Researcher: The target is an ANTAR domain-containing protein from an unclassified Curtobacterium.

Target sequence: MSALTPSTQLALRALACQLVISVAKGKEGQDEAQVLMNAVLLGEGPDALAQLAVEAADIARSAFDRHLDRDIWVGALRDEMARCELAGDLEEFDGRL

Starting minibinder sequence: SEELDELLDLLEEVVETIFDDPEKAAEMLVDYYEKVKDSGSPEVKEILKVGIEVLIAIGEVQGEDDERYKKAAERLKKLL

Predicted complex (target, then binder):
């Protein structure tokens, strides 16, 4: 996982900025985001796609830290994880509710 | 560096542009490539190569439905 050069990582961070911007557009930007991720995979390989995801996550972390205490936004994300798990459990046991 | 900052700003603009006007996006990269091919630092050239490869891939994927993307990809392939 450390085969990528610092220069390539920097290029991937620039592309990750666009990925986040595209996702922020909602449904309209989801196609753009998918095209961008596919292009990184095809053009630079799976290690680069993985690094793109890390860079996008770090961009989100940085934005959260700028505005909120870490324990607050981590807590909000864990609440979201709990909601996803409940939704999945309800679907698995269809008819229980 | 100022050269690196300029390239990163260009990449952001180019990636945004390719979804609306792929031939313009390709032209922007070609123009920058010609500017730095003889004088650019190794870091700038490596980042530029990544950008070119990614935009070629976007152009080939989108070019199945839109010839403008296919033409943009073909233009960019000449730089490699």

Modeller: All structures and effects of sequence changes discussed here are inferred from computation rather than measured.

Researcher: If the binder's Glu46Met mutant were made, would it be expected to lose grip on the target?

Modeller: Yes, its predicted grip loosens greatly. Glu46, in the binder's third helix, hydrogen bonds to the target's Thr5 and Thr8 and rests against Ser7. Methionine is a poor partner for those hydroxyl groups, which may be why the mutant has no reliable placement on the target. The starting design remains the template.

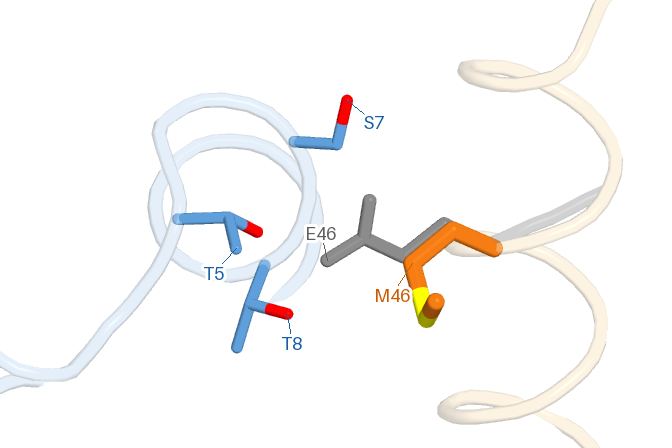
Glu46Met laid onto the template's pose near the target's Thr5, Ser7 and Thr8, with the old side chain gray, the new one orange and target residues blue. These views use one predicted model apiece and draw its polar contacts as dashes; the discussion ignores those that don't recur across predictions.

Researcher: Does Val61Gln sacrifice predicted binding strength?

Modeller: No, predicted strength improves greatly. Val61, further along the third helix, only grazes the target's Leu42. Glutamine packs against the target's Val35 and hydrogen bonds to both its backbone and Asn38. The longer side chain and its amide probably reach polar partners that valine cannot use. This mutant becomes the template.

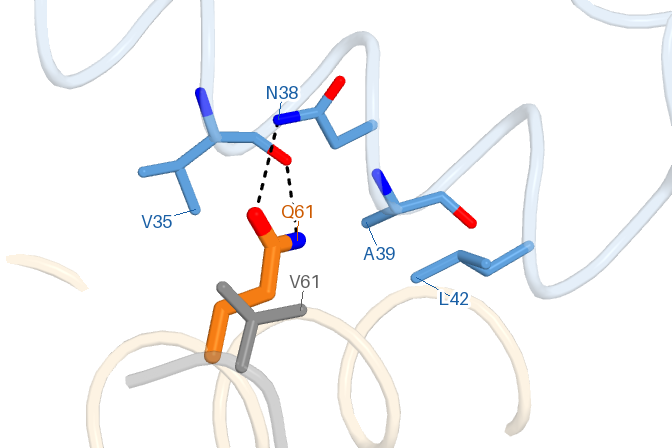
Val61Gln with the target's Val35, Asn38, Ala39 and Leu42.

Researcher: Tell me if combining Glu46Asn, Glu53Arg and Ile58Val compromises modelled binding.

Modeller: No, modelled binding is about the same. Asn46 hydrogen bonds to the target's Ser7 and Thr8 instead of Thr5 and Thr8. Arg53 turns a like-charge pairing with the target's Glu44 into a salt bridge, while the smaller Val58 keeps the target's Val35 but loses Ala39. Gains and losses may cancel, or each may matter little. The template stays.

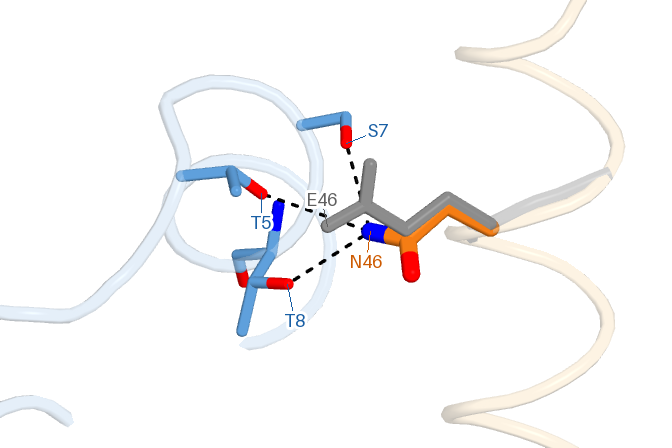
Glu46Asn with the target's Thr5, Ser7 and Thr8.

Researcher: Explain how Leu4His, Glu12Leu and Glu43Lys together change predicted binding.

Modeller: They erode it severely in the prediction. The binder's positions 4 and 43 hardly meet the target before or after. In the first helix, Leu12 lies against the target's Cys17 and Gln18, whereas Glu12 lies against Ala14. The binder's neighbouring Leu11 loses the target's Ala14 and Leu15, which suggests disturbed packing, though no single change can be blamed. None is kept.

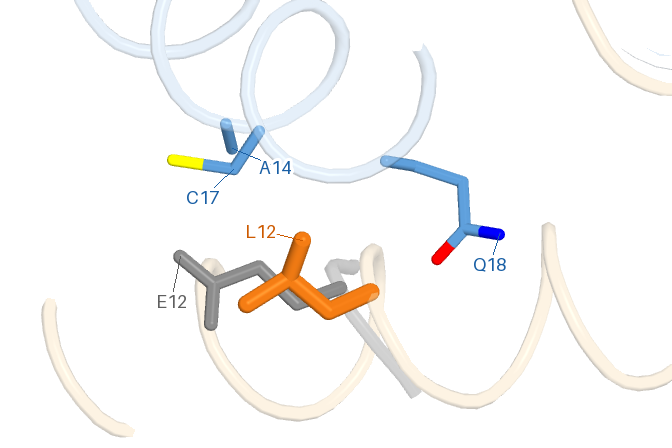
Glu12Leu with the target's Ala14, Cys17 and Gln18.

Researcher: Would a Glu12Tyr mutant be expected to lose grip?

Modeller: Yes, its predicted grip loosens. Tyrosine packs against the target's Cys17 in place of Ala14, and the binder's Leu11 also comes away from Ala14. The bulky ring may keep the first helix from settling close to that small residue. Glu12 stays.

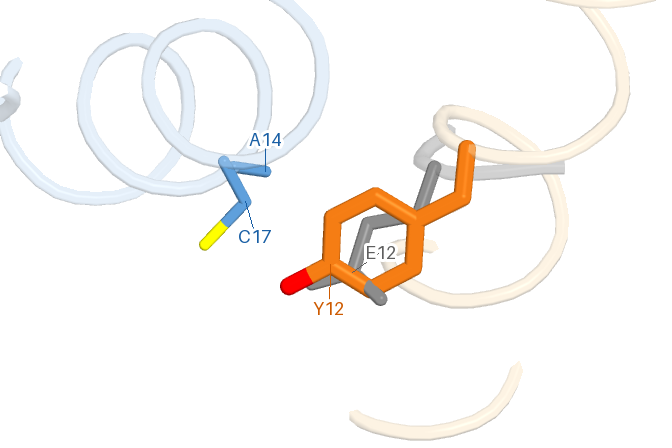
Glu12Tyr with the target's Ala14 and Cys17.

Researcher: Do Leu11Met, Phe19Asn and Glu53Thr sacrifice modelled strength?

Modeller: Yes, much of the modelled strength is lost, and the binder's position becomes uncertain. In the template, Leu11 sits on the target's Ala11, Ala14 and Leu15, and Phe19 covers the target's Glu32 and Val35. Reshaping one hydrophobic contact and making the other small and polar could outweigh removing the binder's negative charge near the target's Glu44. The template is unchanged.

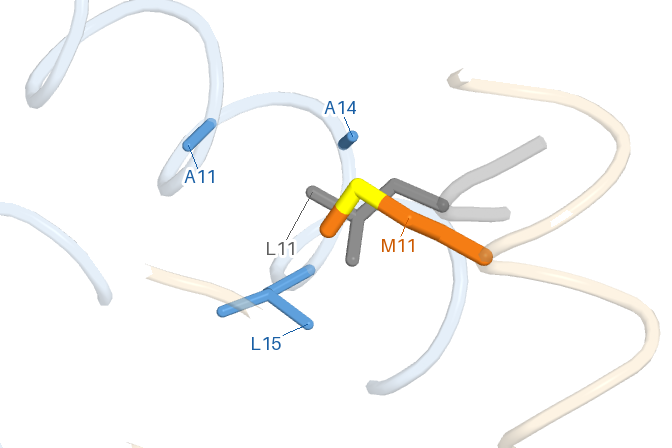
Leu11Met with the target's Ala11, Ala14 and Leu15.

Researcher: Tell me if Leu8His, Ile47Val and Ala57Val compromise predicted binding.

Modeller: Yes, predicted binding is badly compromised. His8 trades leucine's packing on the target's Leu10 for contact with Ala14, including a hydrogen bond to its backbone. Val47 still meets the target's Ser7 and Ala11, and Val57 adds the target's Leu42 to Ala39. However, the binder's Glu46 loses its bond to the target's Thr8, and Gln61 its bond to the target's Val35 backbone. Those losses may outweigh the new contacts. The set is dropped.

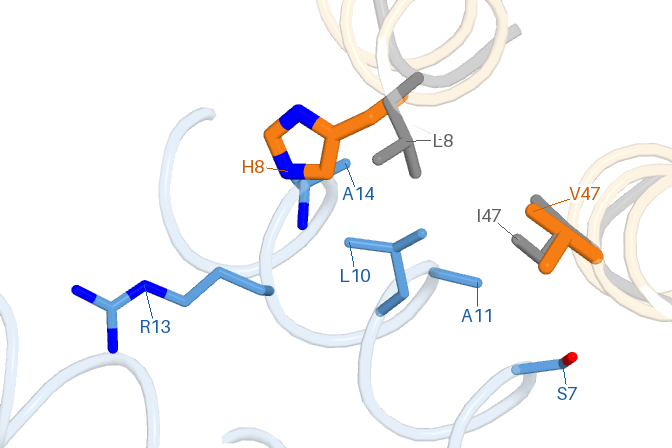
Ile47Val and Leu8His with the target's Ser7, Leu10, Ala11, Arg13 and Ala14.

Researcher: Briefly, how does Glu46Asp change expected binding?

Modeller: It erodes expected binding. Aspartate keeps the charge but only brushes the target's Ser7, and the hydrogen bonds to Thr5 and Thr8 disappear. Length is unlikely to be the whole explanation, since the equally short asparagine forms hydrogen bonds here in the earlier triple mutant. A short carboxylate may simply be badly placed for these partners. Glu46 stays.

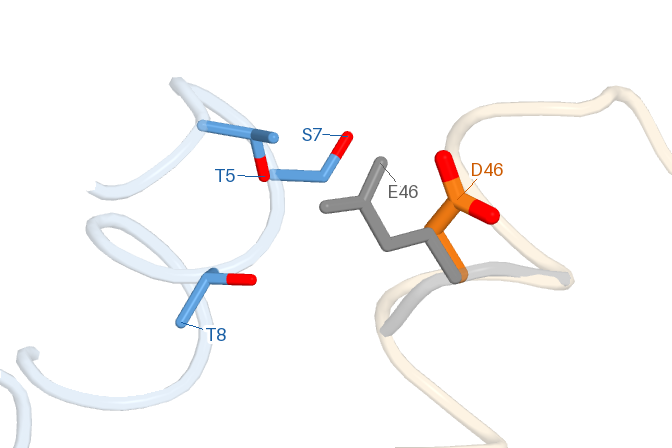
Glu46Asp with the target's Thr5, Ser7 and Thr8.

Researcher: If the Ile47Met mutant were made, would its predicted grip loosen?

Modeller: Yes, it is predicted to loosen. Methionine keeps isoleucine's contacts with the target's Ser7 and Ala11 and also touches Leu10. Across the interface, though, the binder's Leu11 loses the target's Ala14 and Leu15, and the binder's Glu12 loses Ala14. The longer side chain may nudge the first helix out of place. Ile47 stays.

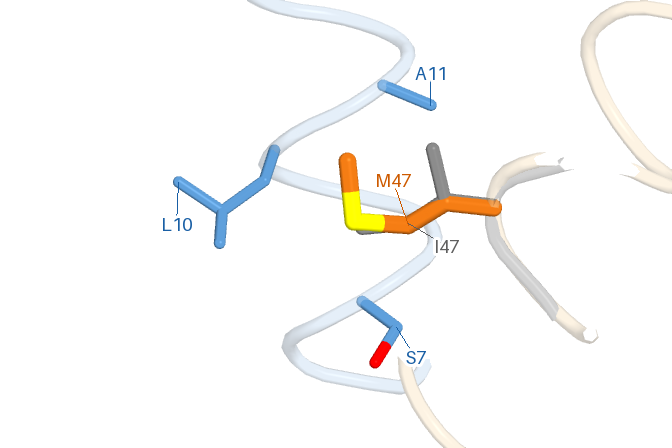
Ile47Met with the target's Ser7, Leu10 and Ala11.

Researcher: Does Ile58Phe sacrifice computed binding strength?

Modeller: Yes, computed strength falls sharply. Like isoleucine, the ring lies on the target's Val35 and Ala39, and the binder's Val15, Val50 and Val54 even gain contacts. But the binder's Leu11 again separates from the target's Ala14 and Leu15. A plausible reading is that the ring is too large for this site and shifts the binder. The template keeps Ile58.

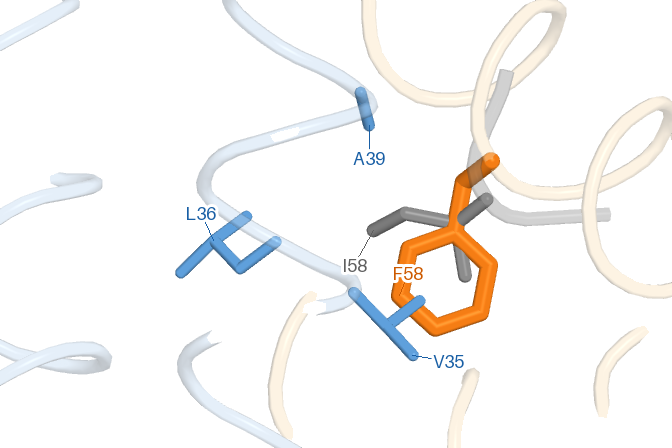
Ile58Phe with the target's Val35, Leu36 and Ala39.

Researcher: Tell me if Val15Ile compromises binding in the prediction.

Modeller: Yes, predicted binding is compromised. Both side chains, in the first helix, pack against the target's Leu15 and Gln18, so the extra carbon finds no new partner. Meanwhile, the binder's Leu11 loses the target's Leu15, and its Glu12 loses the target's Ala14. Space seems to be limited here. The change is not kept.

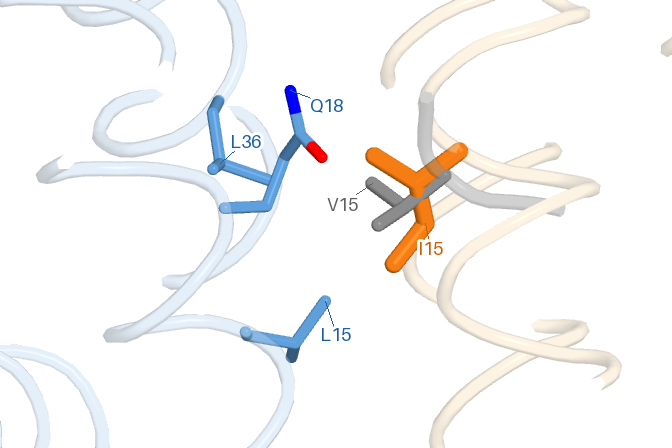
Val15Ile with the target's Leu15, Gln18 and Leu36.

Researcher: How do Val15Ala, Ile56Thr and Ala57Lys change modelled binding?

Modeller: They boost modelled binding. Ala15 keeps the target's Gln18 but gives up Leu15, as does the binder's Leu11. The binder's Glu16 gains a backbone hydrogen bond with the target's Gln18, and Glu12 reaches the target's Cys17, perhaps because alanine lets the helix approach more closely.

In the third helix, Lys57 extends beyond the target's Ala39 to Leu42 and Gly43, a surface its long hydrocarbon stem can cover. Position 56 has no lasting target contact either way. The credit cannot be divided, and all three changes enter the template.

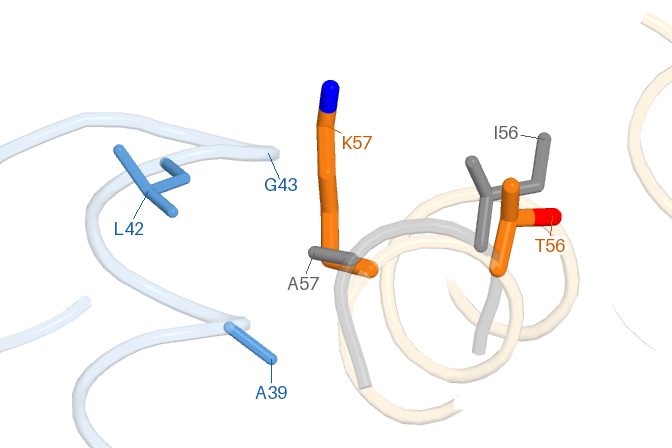
Ala57Lys and Ile56Thr with the target's Ala39, Leu42 and Gly43.

Researcher: Would a mutant with Leu8Asn, Glu16Asp and Gln61Arg be expected to lose grip?

Modeller: Yes, its expected grip loosens greatly, with no dependable bound arrangement. Asn8 removes a hydrophobic partner for the target's Leu10, Asp16 shortens a side chain resting on the target's Gln18, and Arg61 replaces the amide bonded to the target's Val35 backbone. Any of these could contribute. The template stays.

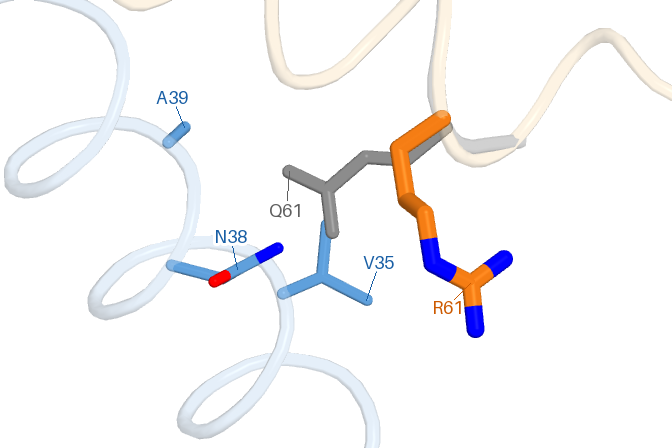
Gln61Arg laid onto the template's pose near the target's Val35, Asn38 and Ala39.

Researcher: Do Glu12Val, Ala15Gln and Gln62Val sacrifice predicted strength?

Modeller: Yes, predicted strength drops steeply. Val12 leaves the target's Ala14 and Cys17 and only skims Gln18, while Val62 retains little of glutamine's contact with the target's Val35. Gln15 reaches the target's Leu15 as well as Gln18, but the binder's Leu11 and Glu16 lose packing. Renewed bulk at position 15 may prop the helix away, although this mutant does not isolate it. None is carried forward.

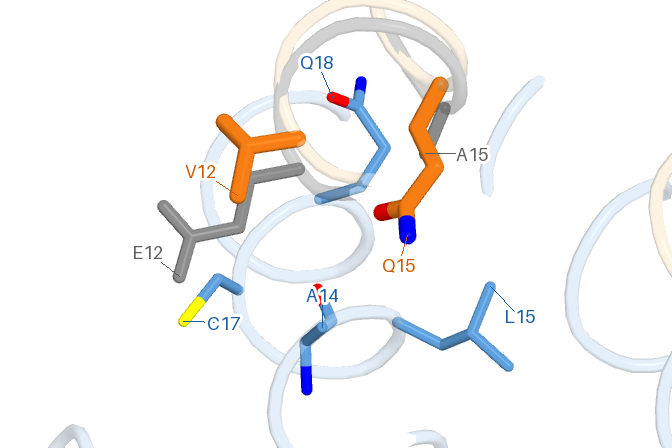
Ala15Gln and Glu12Val with the target's Ala14, Leu15, Cys17 and Gln18.

Researcher: Tell me if Leu11Ile, Ile47Ser and Val50Ser compromise computed binding.

Modeller: Yes, computed binding is heavily compromised. Ile11 keeps the target's Ala11 and Ala14 and adds Leu15. Ser47 hydrogen bonds to the target's Ser7 backbone and Ser50 to its Thr8, but their predecessors' packing on the target's Leu10, Ala11 and Glu44 is gone. The binder's Glu46 also loses its bond to that Thr8, and its Asp20 comes near the target's like-charged Glu32. The new bonds probably cannot repay the lost hydrophobic cover. The template stands.

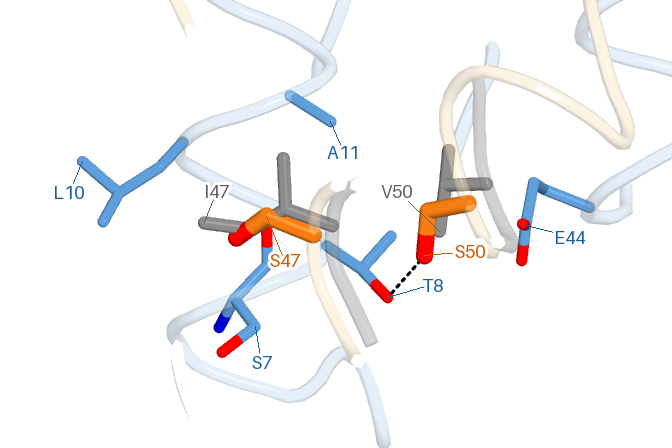
Ile47Ser and Val50Ser with the target's Ser7, Thr8, Leu10, Ala11 and Glu44.

Researcher: Explain briefly how Phe19Arg, Glu46His and Ile58Met change expected binding.

Modeller: They erode expected binding severely, leaving no trustworthy model of the complex. Phe19 and Ile58 both pack on the target's Val35, and their replacements are more flexible, with arginine also charged. Histidine may not reproduce Glu46's bonds to the target's Thr5 and Thr8. The effects cannot be separated, and the set is discarded.

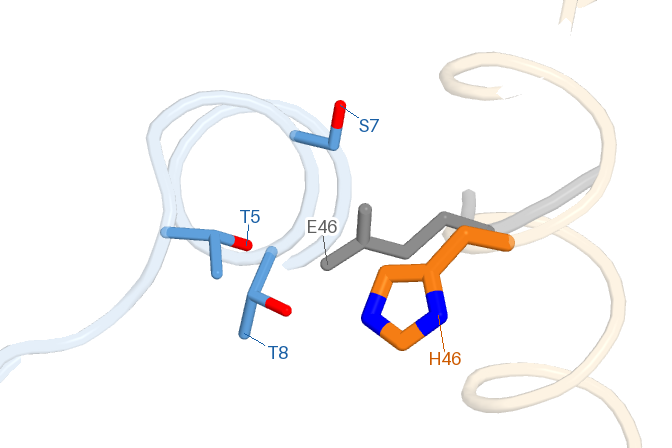
Glu46His laid onto the template's pose near the target's Thr5, Ser7 and Thr8.

Researcher: With Glu46Asn alone, would the binder be predicted to lose grip?

Modeller: No, its predicted grip stays about the same. Asparagine again hydrogen bonds to the target's Ser7 and Thr8 in place of Thr5 and Thr8, and the binder's Leu11 regains the target's Leu15. Set beside the aspartate result, this suggests that well-placed hydrogen bonds matter more here than negative charge. The template keeps Glu46.

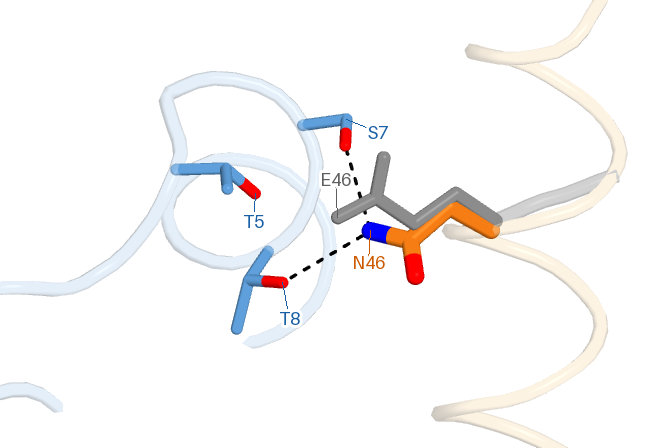
Glu46Asn with the target's Thr5, Ser7 and Thr8.

Researcher: Do Leu4Ile, Leu8Phe and Glu43Thr sacrifice modelled strength?

Modeller: Yes, the modelled loss is large, and where the binder sits is unclear. Both leucines rest against the target's Leu10, while Glu43 has only fleeting contact with the target's Ser7. The leucines' replacements are still hydrophobic, so shape may matter, as may the weaker helix preference of isoleucine and threonine. The template is retained.

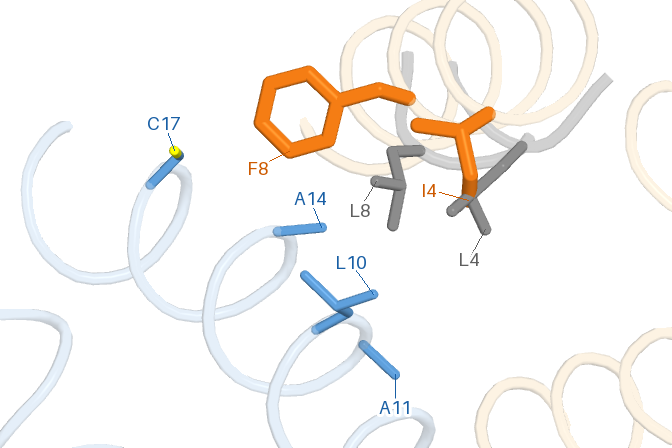
Leu8Phe and Leu4Ile laid onto the template's pose near the target's Leu10, Ala11, Ala14 and Cys17.

Researcher: Tell me if Glu12Ser, Ala15Glu and Glu46Asp compromise predicted binding.

Modeller: Yes, predicted binding is greatly compromised, and no convincing complex emerges. Ser12 shortens the side chain lying on the target's Ala14 and Cys17, and Glu15 puts bulk and charge where alanine meets the target's Gln18. Asp46 is already unfavourable alone on an earlier template, and the others may add to that. None is kept.

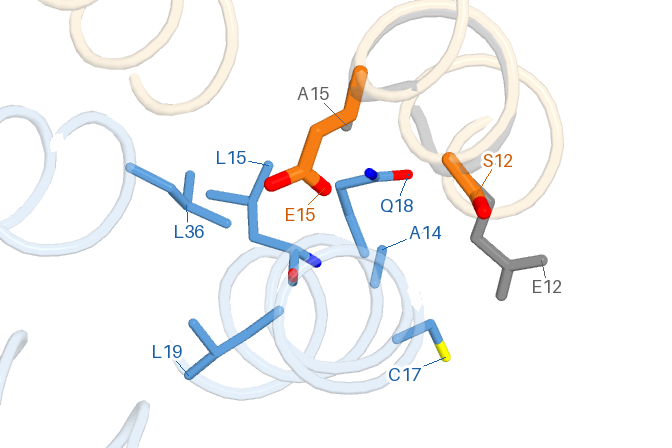
Ala15Glu and Glu12Ser laid onto the template's pose near the target's Ala14, Leu15, Cys17, Gln18, Leu19 and Leu36.

Researcher: Which design is best overall?

Modeller: The template carrying Val61Gln, Val15Ala, Ile56Thr and Ala57Lys. It is predicted to bind far better than the starting design, with a confidently modelled interface.

Final sequence: SEELDELLDLLEEVAETIFDDPEKAAEMLVDYYEKVKDSGSPEVKEILKVGIEVLTKIGEQQGEDDERYKKAAERLKKLL

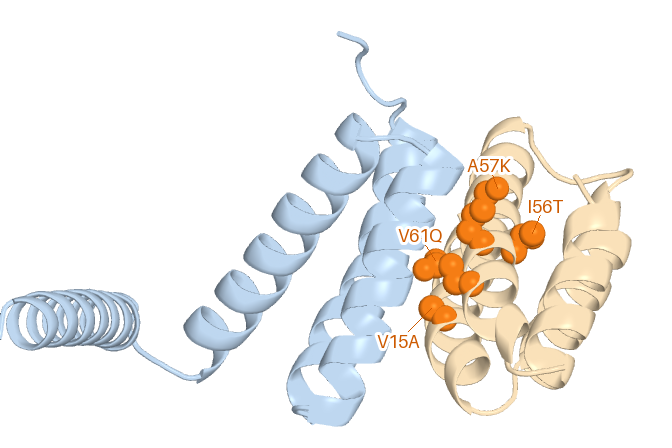
The whole final complex, with the target pale blue, the binder pale orange and the side chains that differ from the start as orange spheres.

Researcher: What does this target want from a binder?

Modeller: The predictions favor two helices with closely fitted hydrophobic side chains and a polar anchor toward each end of the site. In the first helix, Leu4 and Leu8 cover the target's Leu10, Leu11 covers its Ala11 and Ala14, and Phe19 its Glu32 and Val35. Between them, the favored arrangement has a small residue at position 15, with Glu12 and Glu16 lying along the target's Ala14, Cys17 and Gln18.

In the third helix, the predictions favor compact aliphatic residues at positions 47, 50, 54 and 58, spanning the target's Ala11, Leu15, Val35, Ala39 and Val40. Position 46 suits glutamate or asparagine, which bond to the hydroxyl-bearing patch around the target's Thr8. Glutamine at 61, bonded to the target's Val35 backbone, gives the clearest single gain. Lysine at 57 is supported only as part of a combination.

The predictions argue against methionine or aspartate at 46, and against tyrosine at 12, isoleucine at 15, methionine at 47 and phenylalanine at 58. Mutants that replace hydrophobic contact residues with polar ones also fare poorly, though always with other changes present. A new contact or salt bridge does not guarantee a predicted gain, so the designs favored are those that keep both helices seated.